# A nanobody against the endoribonuclease YoeB

The target is the bacterial endoribonuclease YoeB.

Target sequence: MPKKQKLKNLELSSTALKDLAYWQRTDPKKVERINALIEAILENPEVGIGKPERLKYNWEGLWSRRIDHTHRILYMVQGDTLFIAQMRFHY

Starting nanobody, numbered sequentially along the chain: ELQLVESGGGLVQAGGSLTVSCAASGFIFALYAMGWSRQAPGKERELVAYIDTGGSTYYEDTVKGRFTISRDNAKNTLYLQMNSLKPEDTAMYYCARYLSLDGPPEYWGQGTQVTVSG

Structure prediction before any mutation:
């Protein structure tokens, strides 16, 4: 089962990079939270901290974890690669 | 546990080249701006170069054009390629991790010594 194997690669979208720069400027403690979330996702994309949720409708294939009550990290897995779509706001 | 381990320092003749490396562990390397600082005997530690999460770089004026900072997020490794080395480049070189883009580094390693003779 692919989800038993730790993911090897991480890629950030252009939106995710802009969101990260925003956090590094405005609330660097969120970067520490995001780090913890990504480590947990790499270990198991479907179970762990941040209340992982599979998204549906136009977001099919994407997952969500909570950064806080307002903001989410959106991600998807392709093979051994974790793609981070965004790290700000929620849908 | 968070670790920054520098390597690749050594003795080199003036005009020579050297690459130092920093292996990072215990955090998601791609999320953080990283940099190199150096401290020569009797002097304050000074910023040499940094590279942000998007790949934008900054260089201190005396190394601009001679030094190149780069990162390999897949290998969790930071590099500093040093060309046209001068005796005044002699220093302990430290890898540093930045939490804030506008603040001082929050973590750094033990350093690797670069000595330029001649």
């Amino acid at each position: 089962m692919p989800k038993k194997q730790k993911l090897k690669n991480l890629e950030l979208s252009s939106t995710a990079l802009k969101d990260l720069a925003y956090w590094q400027r405005t609330d660097p403690k969120k970067v520490e939270r995001i780090n913890a979330l990504i480590e947990a996702i790499l270990e198991n994309p479907e179970v762990g901290i941040g209340k992982p949720e599979r998204l549906k409708y136009n977001w099919e294939g994407l997952w969500s974890r909570r950064i806080d009550h307002t903001h989410r990290i959106l991600y998807m897995v392709q093979g051994d690669t974790l793609f981070i779509a965004q790290m700000r706001f929620h849908y | 546990e968070l670790q920054l381990v520098e390597s690749g320092g050594g003795l080199v003749q003036a005009g020579g080249s050297l690459t130092v490396s920093c292996a990072a562990s215990g955090f998601i390397f791609a999320l953080y701006a990283m940099g190199w600082s150096r401290q020569a005997p009797g002097k304050e530690r000074e910023l040499v170069a940094y590279i942000d999460t998007g790949g934008s770089t900054y260089y201190e004026d005396t190394v601009k054009g001679r030094f190149t900072i780069s990162r390999d997020n897949a290998k969790n490794t930071l590099y500093l390629q040093m060309n046209s080395l001068k005796p005044e480049d002699t220093a302990m070189y430290y890898c540093a991790r930045y939490l804030s883009l506008d603040g001082p580094p929050e973590y750094w390693g033990q350093g690797t010594q670069v000595t330029v003779s001649g």

All structures and binding effects described here are computed predictions, and none has been measured.

## Round 1: A33H

A33H replaces a methyl group in the binder's CDR1 with an imidazole ring. The starting design, which serves as the reference, has no reliably modelled position on YoeB, so no contacts can be assigned to A33.

The variant's predicted affinity sinks below that of the reference. Its placement is also uncertain, leaving the decline without a structural explanation.

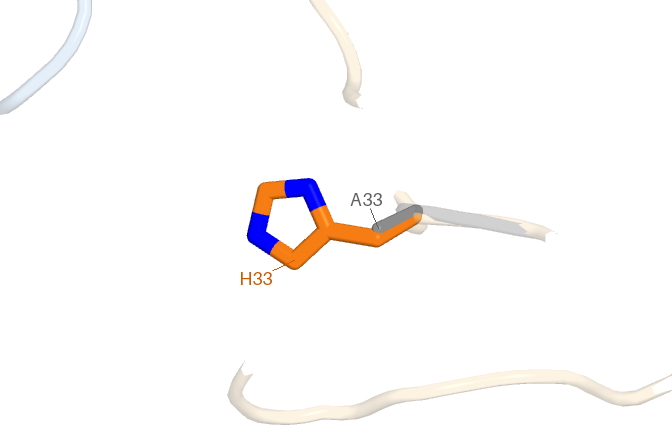
A33H, with the old binder laid onto the new pose, shows the old side chain in gray and the new in orange, while target residues, blue in the close-ups, lie too far away to be drawn. Throughout, dashed lines are the polar contacts of just the one model drawn; some don't hold up in repeat predictions, and the text doesn't count them.

## Round 2: L101T

In the binder's CDR3, L101T exchanges a leucine with no known partners for a smaller residue bearing a hydroxyl group.

Following this mutation, predicted binding is reduced. No dependable arrangement of the two proteins emerges, so contacts cannot account for the loss.

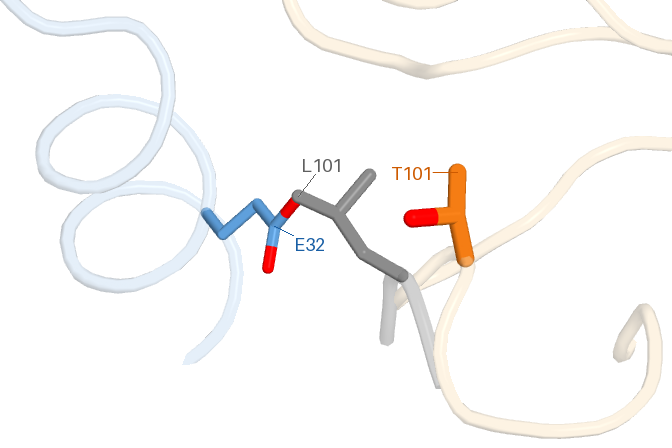
L101T near target E32, with the old binder superimposed on the new pose.

## Round 3: L99F

L99F keeps another CDR3 position hydrophobic while making it larger and aromatic. What the leucine touches in the reference is unresolved.

The mutation is predicted to render the nanobody less potent at binding YoeB. The ring may be an awkward shape for this position, but the modelled complex is too uncertain to confirm that.

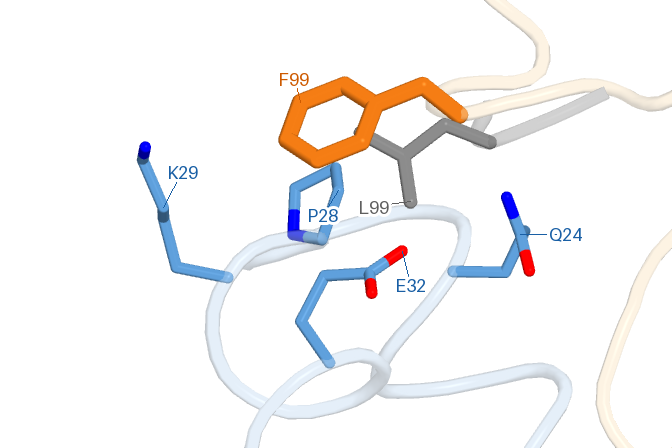
L99F with target Q24, P28, K29 and E32.

## Round 4: L99P

Here the same leucine, its contacts still undefined, becomes proline, which restricts the backbone and lacks an amide hydrogen.

Computed binding is diminished by L99P, and the variant finds no convincing position on the target. Since both phenylalanine and proline fare worse, a flexible aliphatic side chain may suit position 99.

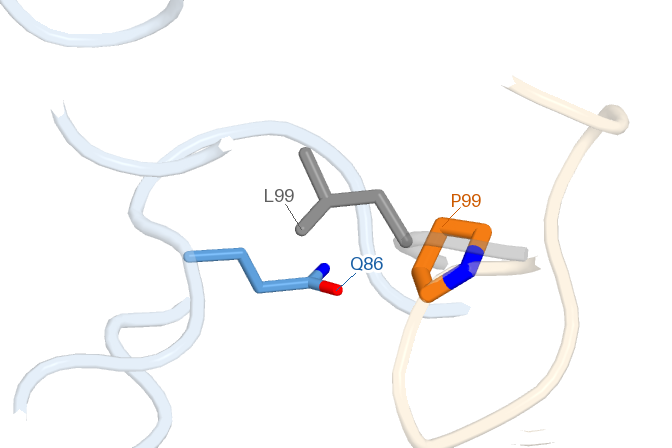
L99P near target Q86, with the old binder superimposed on the new pose.

## Round 5: L31F

L31F introduces an aromatic ring into the binder's CDR1, replacing a leucine whose target neighbors cannot be identified in the reference.

The variant's complex is expected to hold together less tightly. Its geometry remains in doubt, so added bulk is only a possible cause. The starting design is still the reference.

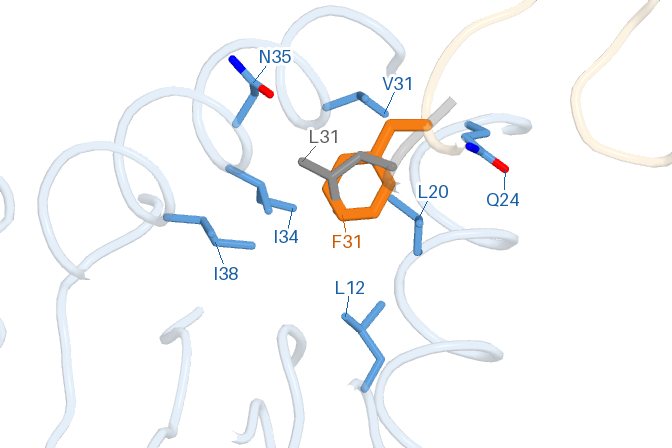
L31F among target L12, L20, Q24, V31, I34, N35 and I38.

## Round 6: A33I

A33I puts a larger, β-branched hydrocarbon side chain in place of the CDR1 alanine, which has no established contacts.

The variant's predicted affinity rises far above that of the reference. The nanobody now takes up a well-defined position, with I33 against target Q24. Although glutamine ends in a polar amide, its methylene groups offer a packing surface that isoleucine may reach better than alanine. The histidine result suggests that size alone is insufficient. A33I is carried forward as the new reference.

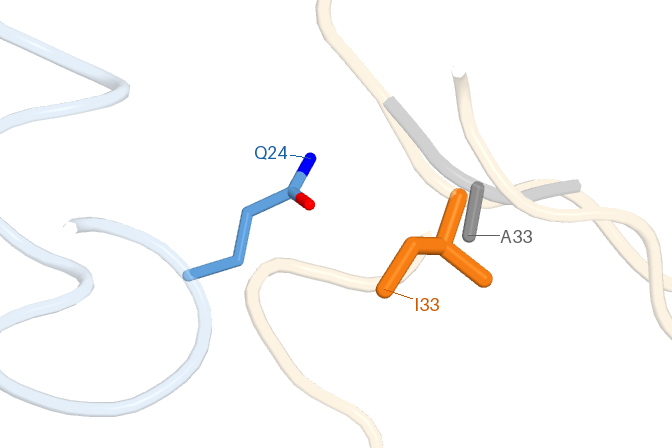
A33I beside target Q24.

## Round 7: Y32R

Y32R substitutes a flexible, positively charged side chain for a CDR1 tyrosine. In the reference, Y32 lies against target V31 and N35 and forms a hydrogen bond with N35.

Following the mutation, predicted binding is greatly reduced, and the nanobody can no longer be placed reliably. Arginine can donate hydrogen bonds, but it probably cannot reproduce tyrosine's combination of a broad nonpolar face and a rigidly positioned hydroxyl. Y32 stays.

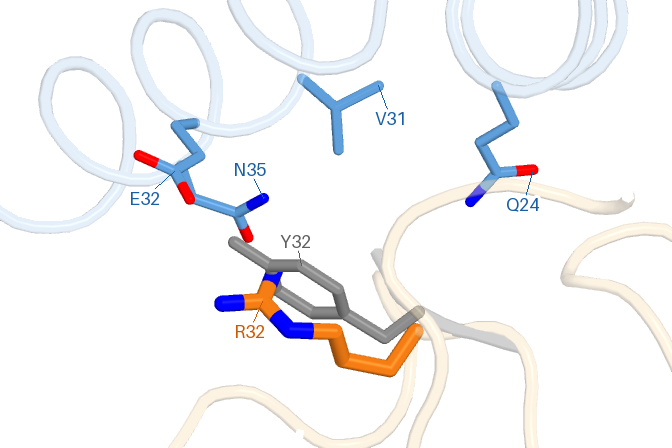
Y32R with target Q24, V31, E32 and N35.

## Round 8: L31I

L31I moves the branch point of a CDR1 side chain closer to the backbone without changing its size. L31 contacts target L20, I34, N35 and I38, and its backbone forms a hydrogen bond with target Q24.

The mutation renders the nanobody a more potent binder in the prediction. I31 keeps the hydrogen bond and the contacts with target L20, I34 and N35, but meets V31 instead of I38. Isoleucine probably fits this largely hydrophobic helical surface more closely than leucine or phenylalanine. The reference becomes L31I/A33I.

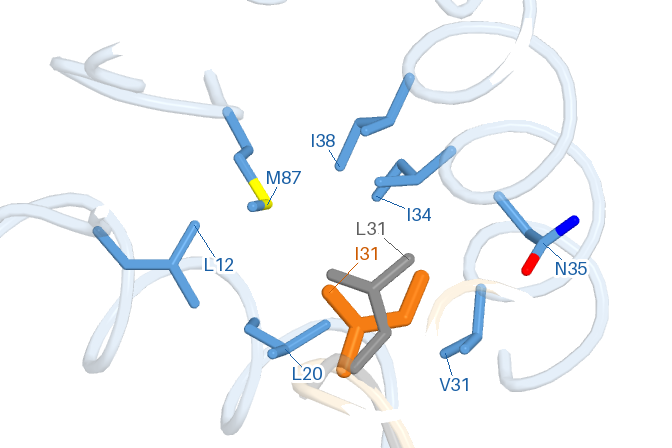
L31I among target L12, L20, V31, I34, N35, I38 and M87.

## Round 9: L101P

L101P places proline in CDR3, where the leucine makes no persistent contact with YoeB.

Modelled binding is enhanced by the mutation. P101 rests against target Q24, the residue already engaged by binder I31 and I33. The ring may both supply this contact and steady the loop, which would explain why simply shortening the side chain to threonine does not help the starting design. The reference becomes L31I/A33I/L101P.

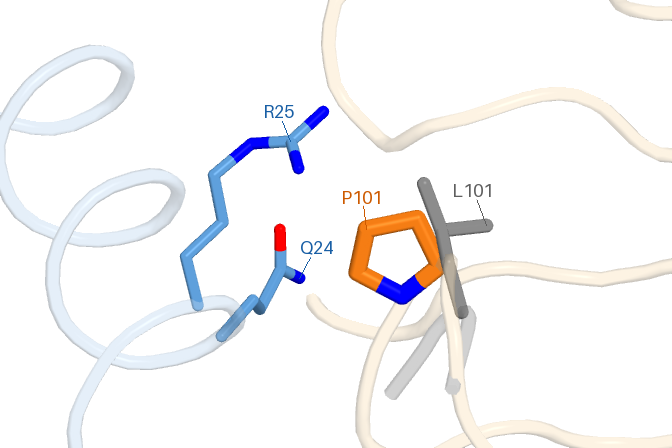
L101P beside target Q24 and R25.

## Round 10: L99W

L99W brings a bulky indole into CDR3. The leucine it replaces sits against target P28, V31 and E32.

The complex is predicted to bind far less tightly than the reference, and its geometry becomes uncertain. Together with the earlier phenylalanine and proline results, this suggests that the target helix accommodates a medium-sized aliphatic chain better than a rigid ring. L99 is retained.

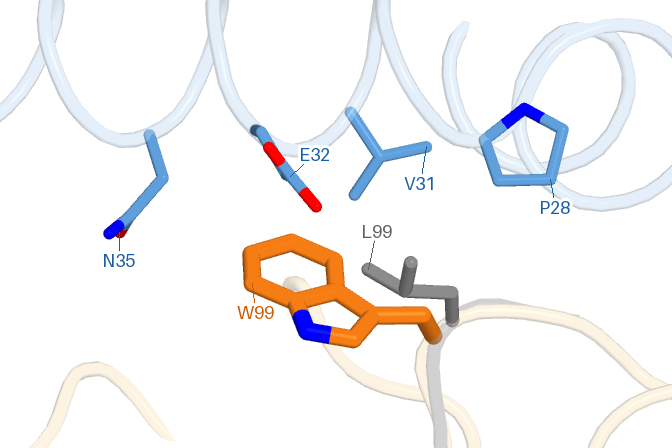
L99W with target P28, V31, E32 and N35.

## Round 11: I33H

I33H exchanges the CDR1 isoleucine that contacts target Q24 for a flat, polar ring.

The variant's predicted affinity sinks far below that of the reference, and no trustworthy binding arrangement remains. Histidine could in principle form a hydrogen bond with glutamine, yet it fares worse than both alanine and isoleucine in their respective backgrounds. Nonpolar packing is the likelier requirement, and I33 stays.

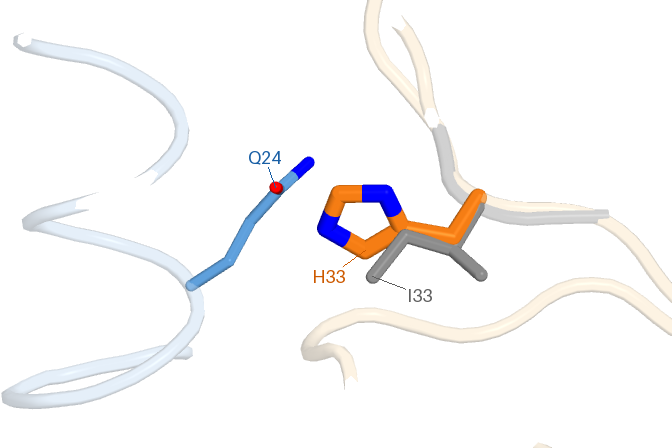
I33H beside target Q24, with the variant superimposed on the reference pose.

## Round 12: T53R

In the binder's CDR2, T53R replaces a compact threonine that touches target L20 with a long, charged residue.

Following this mutation, computed binding is sharply reduced, and the nanobody's position is no longer clear. Arginine may crowd the interface or bring its charge against a nonpolar surface, where shedding water is costly. The reference keeps T53.

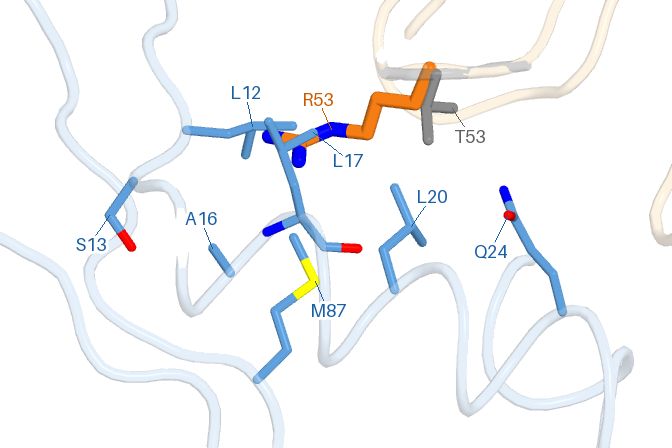
T53R, superimposed on the reference pose, with target L12, S13, A16, L17, L20, Q24 and M87.

## Round 13: I31Y

I31Y introduces a phenol ring into CDR1. I31 nestles among target L20, V31, I34 and N35, with its backbone hydrogen-bonded to Q24.

The mutation is expected to render the nanobody far less potent at binding YoeB. The variant lacks a reliable placement, so its contacts are unknown. Phenylalanine is also unfavorable here, which suggests that the space suits a branched aliphatic group better than an aromatic ring. I31 is retained.

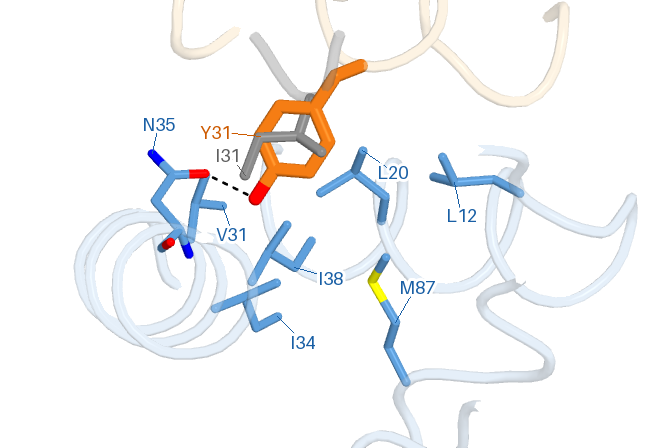
I31Y among target L12, L20, V31, I34, N35, I38 and M87.

## Round 14: I28L

Here I28L swaps one isomer for another in CDR1. I28 lies along target N35, I38 and E39, and its backbone forms a hydrogen bond with N35.

Predicted binding is greatly diminished by the swap. L28 preserves the hydrogen bond and the packing with N35 and I38, but reaches target L10 instead of E39. Nearby, binder I31 loses its contact with target V31. The altered branching may shift how CDR1 sits on the helix, although these modest changes only partly explain so large a loss. I28 stays.

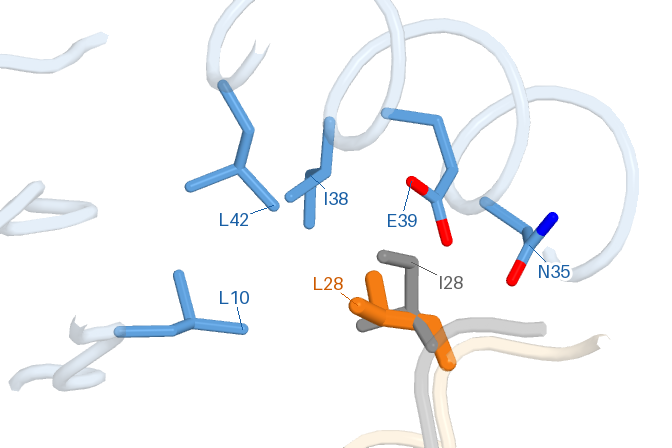
I28L with target L10, N35, I38, E39 and L42.

## Round 15: G26Y

G26Y adds a large aromatic side chain at the beginning of CDR1, where the glycine only grazes target E39.

The variant's complex is predicted to bind about as tightly as the reference. Y26 likewise makes only glancing contact with E39, so the ring probably remains mostly in solvent. The mutation is not carried forward.

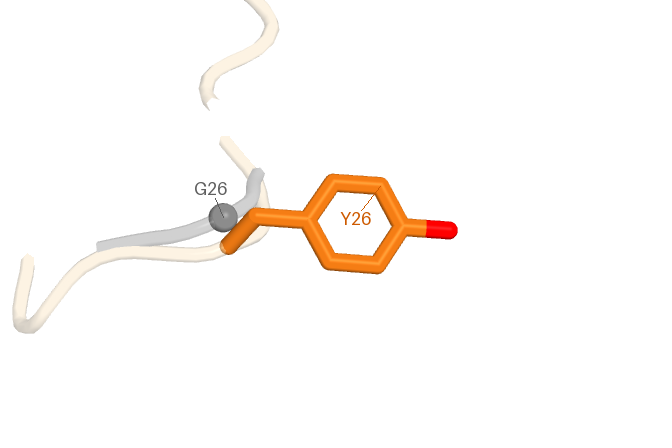
G26Y, with no target residue near enough to be drawn.

## Round 16: Y32G

Y32G removes the CDR1 side chain that covers target V31 and N35 and forms a hydrogen bond with the latter.

The variant's predicted affinity falls far below that of the reference. G32 has no lasting contact with YoeB, binder I31 parts from target V31, and binder S100 leaves target P28. S100 gains a hydrogen bond to the backbone of target Q24, which apparently does not compensate. Alongside the arginine result, this suggests that tyrosine both binds directly and helps seat its neighbors. Y32 is retained.

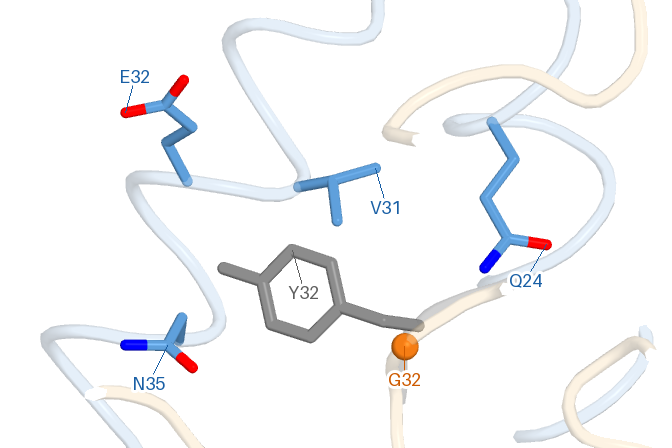
Y32G with target Q24, V31, E32 and N35.

## The resulting design

The best design overall is L31I/A33I/L101P. It is predicted to bind far better than the starting nanobody, and its interface is modelled with confidence.

Final sequence: ELQLVESGGGLVQAGGSLTVSCAASGFIFAIYIMGWSRQAPGKERELVAYIDTGGSTYYEDTVKGRFTISRDNAKNTLYLQMNSLKPEDTAMYYCARYLSPDGPPEYWGQGTQVTVSG

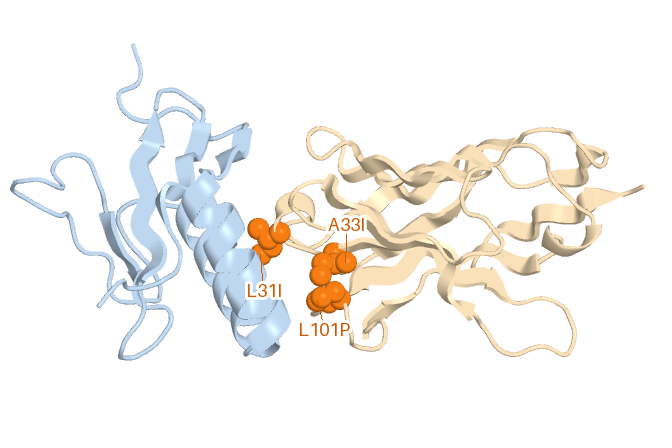
The whole final complex, with YoeB in pale blue, the nanobody in pale orange and the side chains introduced by L31I/A33I/L101P as orange spheres.

## What YoeB wants from a binder

The predictions favor closely fitted, mostly nonpolar side chains against a largely helical face of YoeB, with CDR1 carrying much of the interface. Binder positions 28, 31 and 33 each do best with isoleucine among the residues tried. I28 lies along target N35, I38 and E39, I31 meets the patch around target L20, V31 and I34, and I33 rests on target Q24. Position 32 favors tyrosine, which combines packing with a hydrogen bond to target N35. The backbones of binder I28 and I31 add hydrogen bonds to target N35 and Q24, respectively.

In CDR2, compact T53 is preferred to arginine beside target L20. In CDR3, the predictions favor leucine at 99 against target P28, V31 and E32, and proline at 101 against target Q24. Binder S100 also touches target P28, and binder E106 lies near the like charge of target E32, but neither position is varied, so their preferences remain open.

The predictions argue against aromatic rings at binder positions 31 and 99, proline at 99, histidine at 33, threonine at 101, arginine at 32 or 53, and glycine at 32. Added bulk at peripheral position 26 makes little difference. Within the interface, shape appears to matter even when size and hydrophobicity are alike: at both 28 and 31, predicted binding is stronger with isoleucine than with its isomer leucine.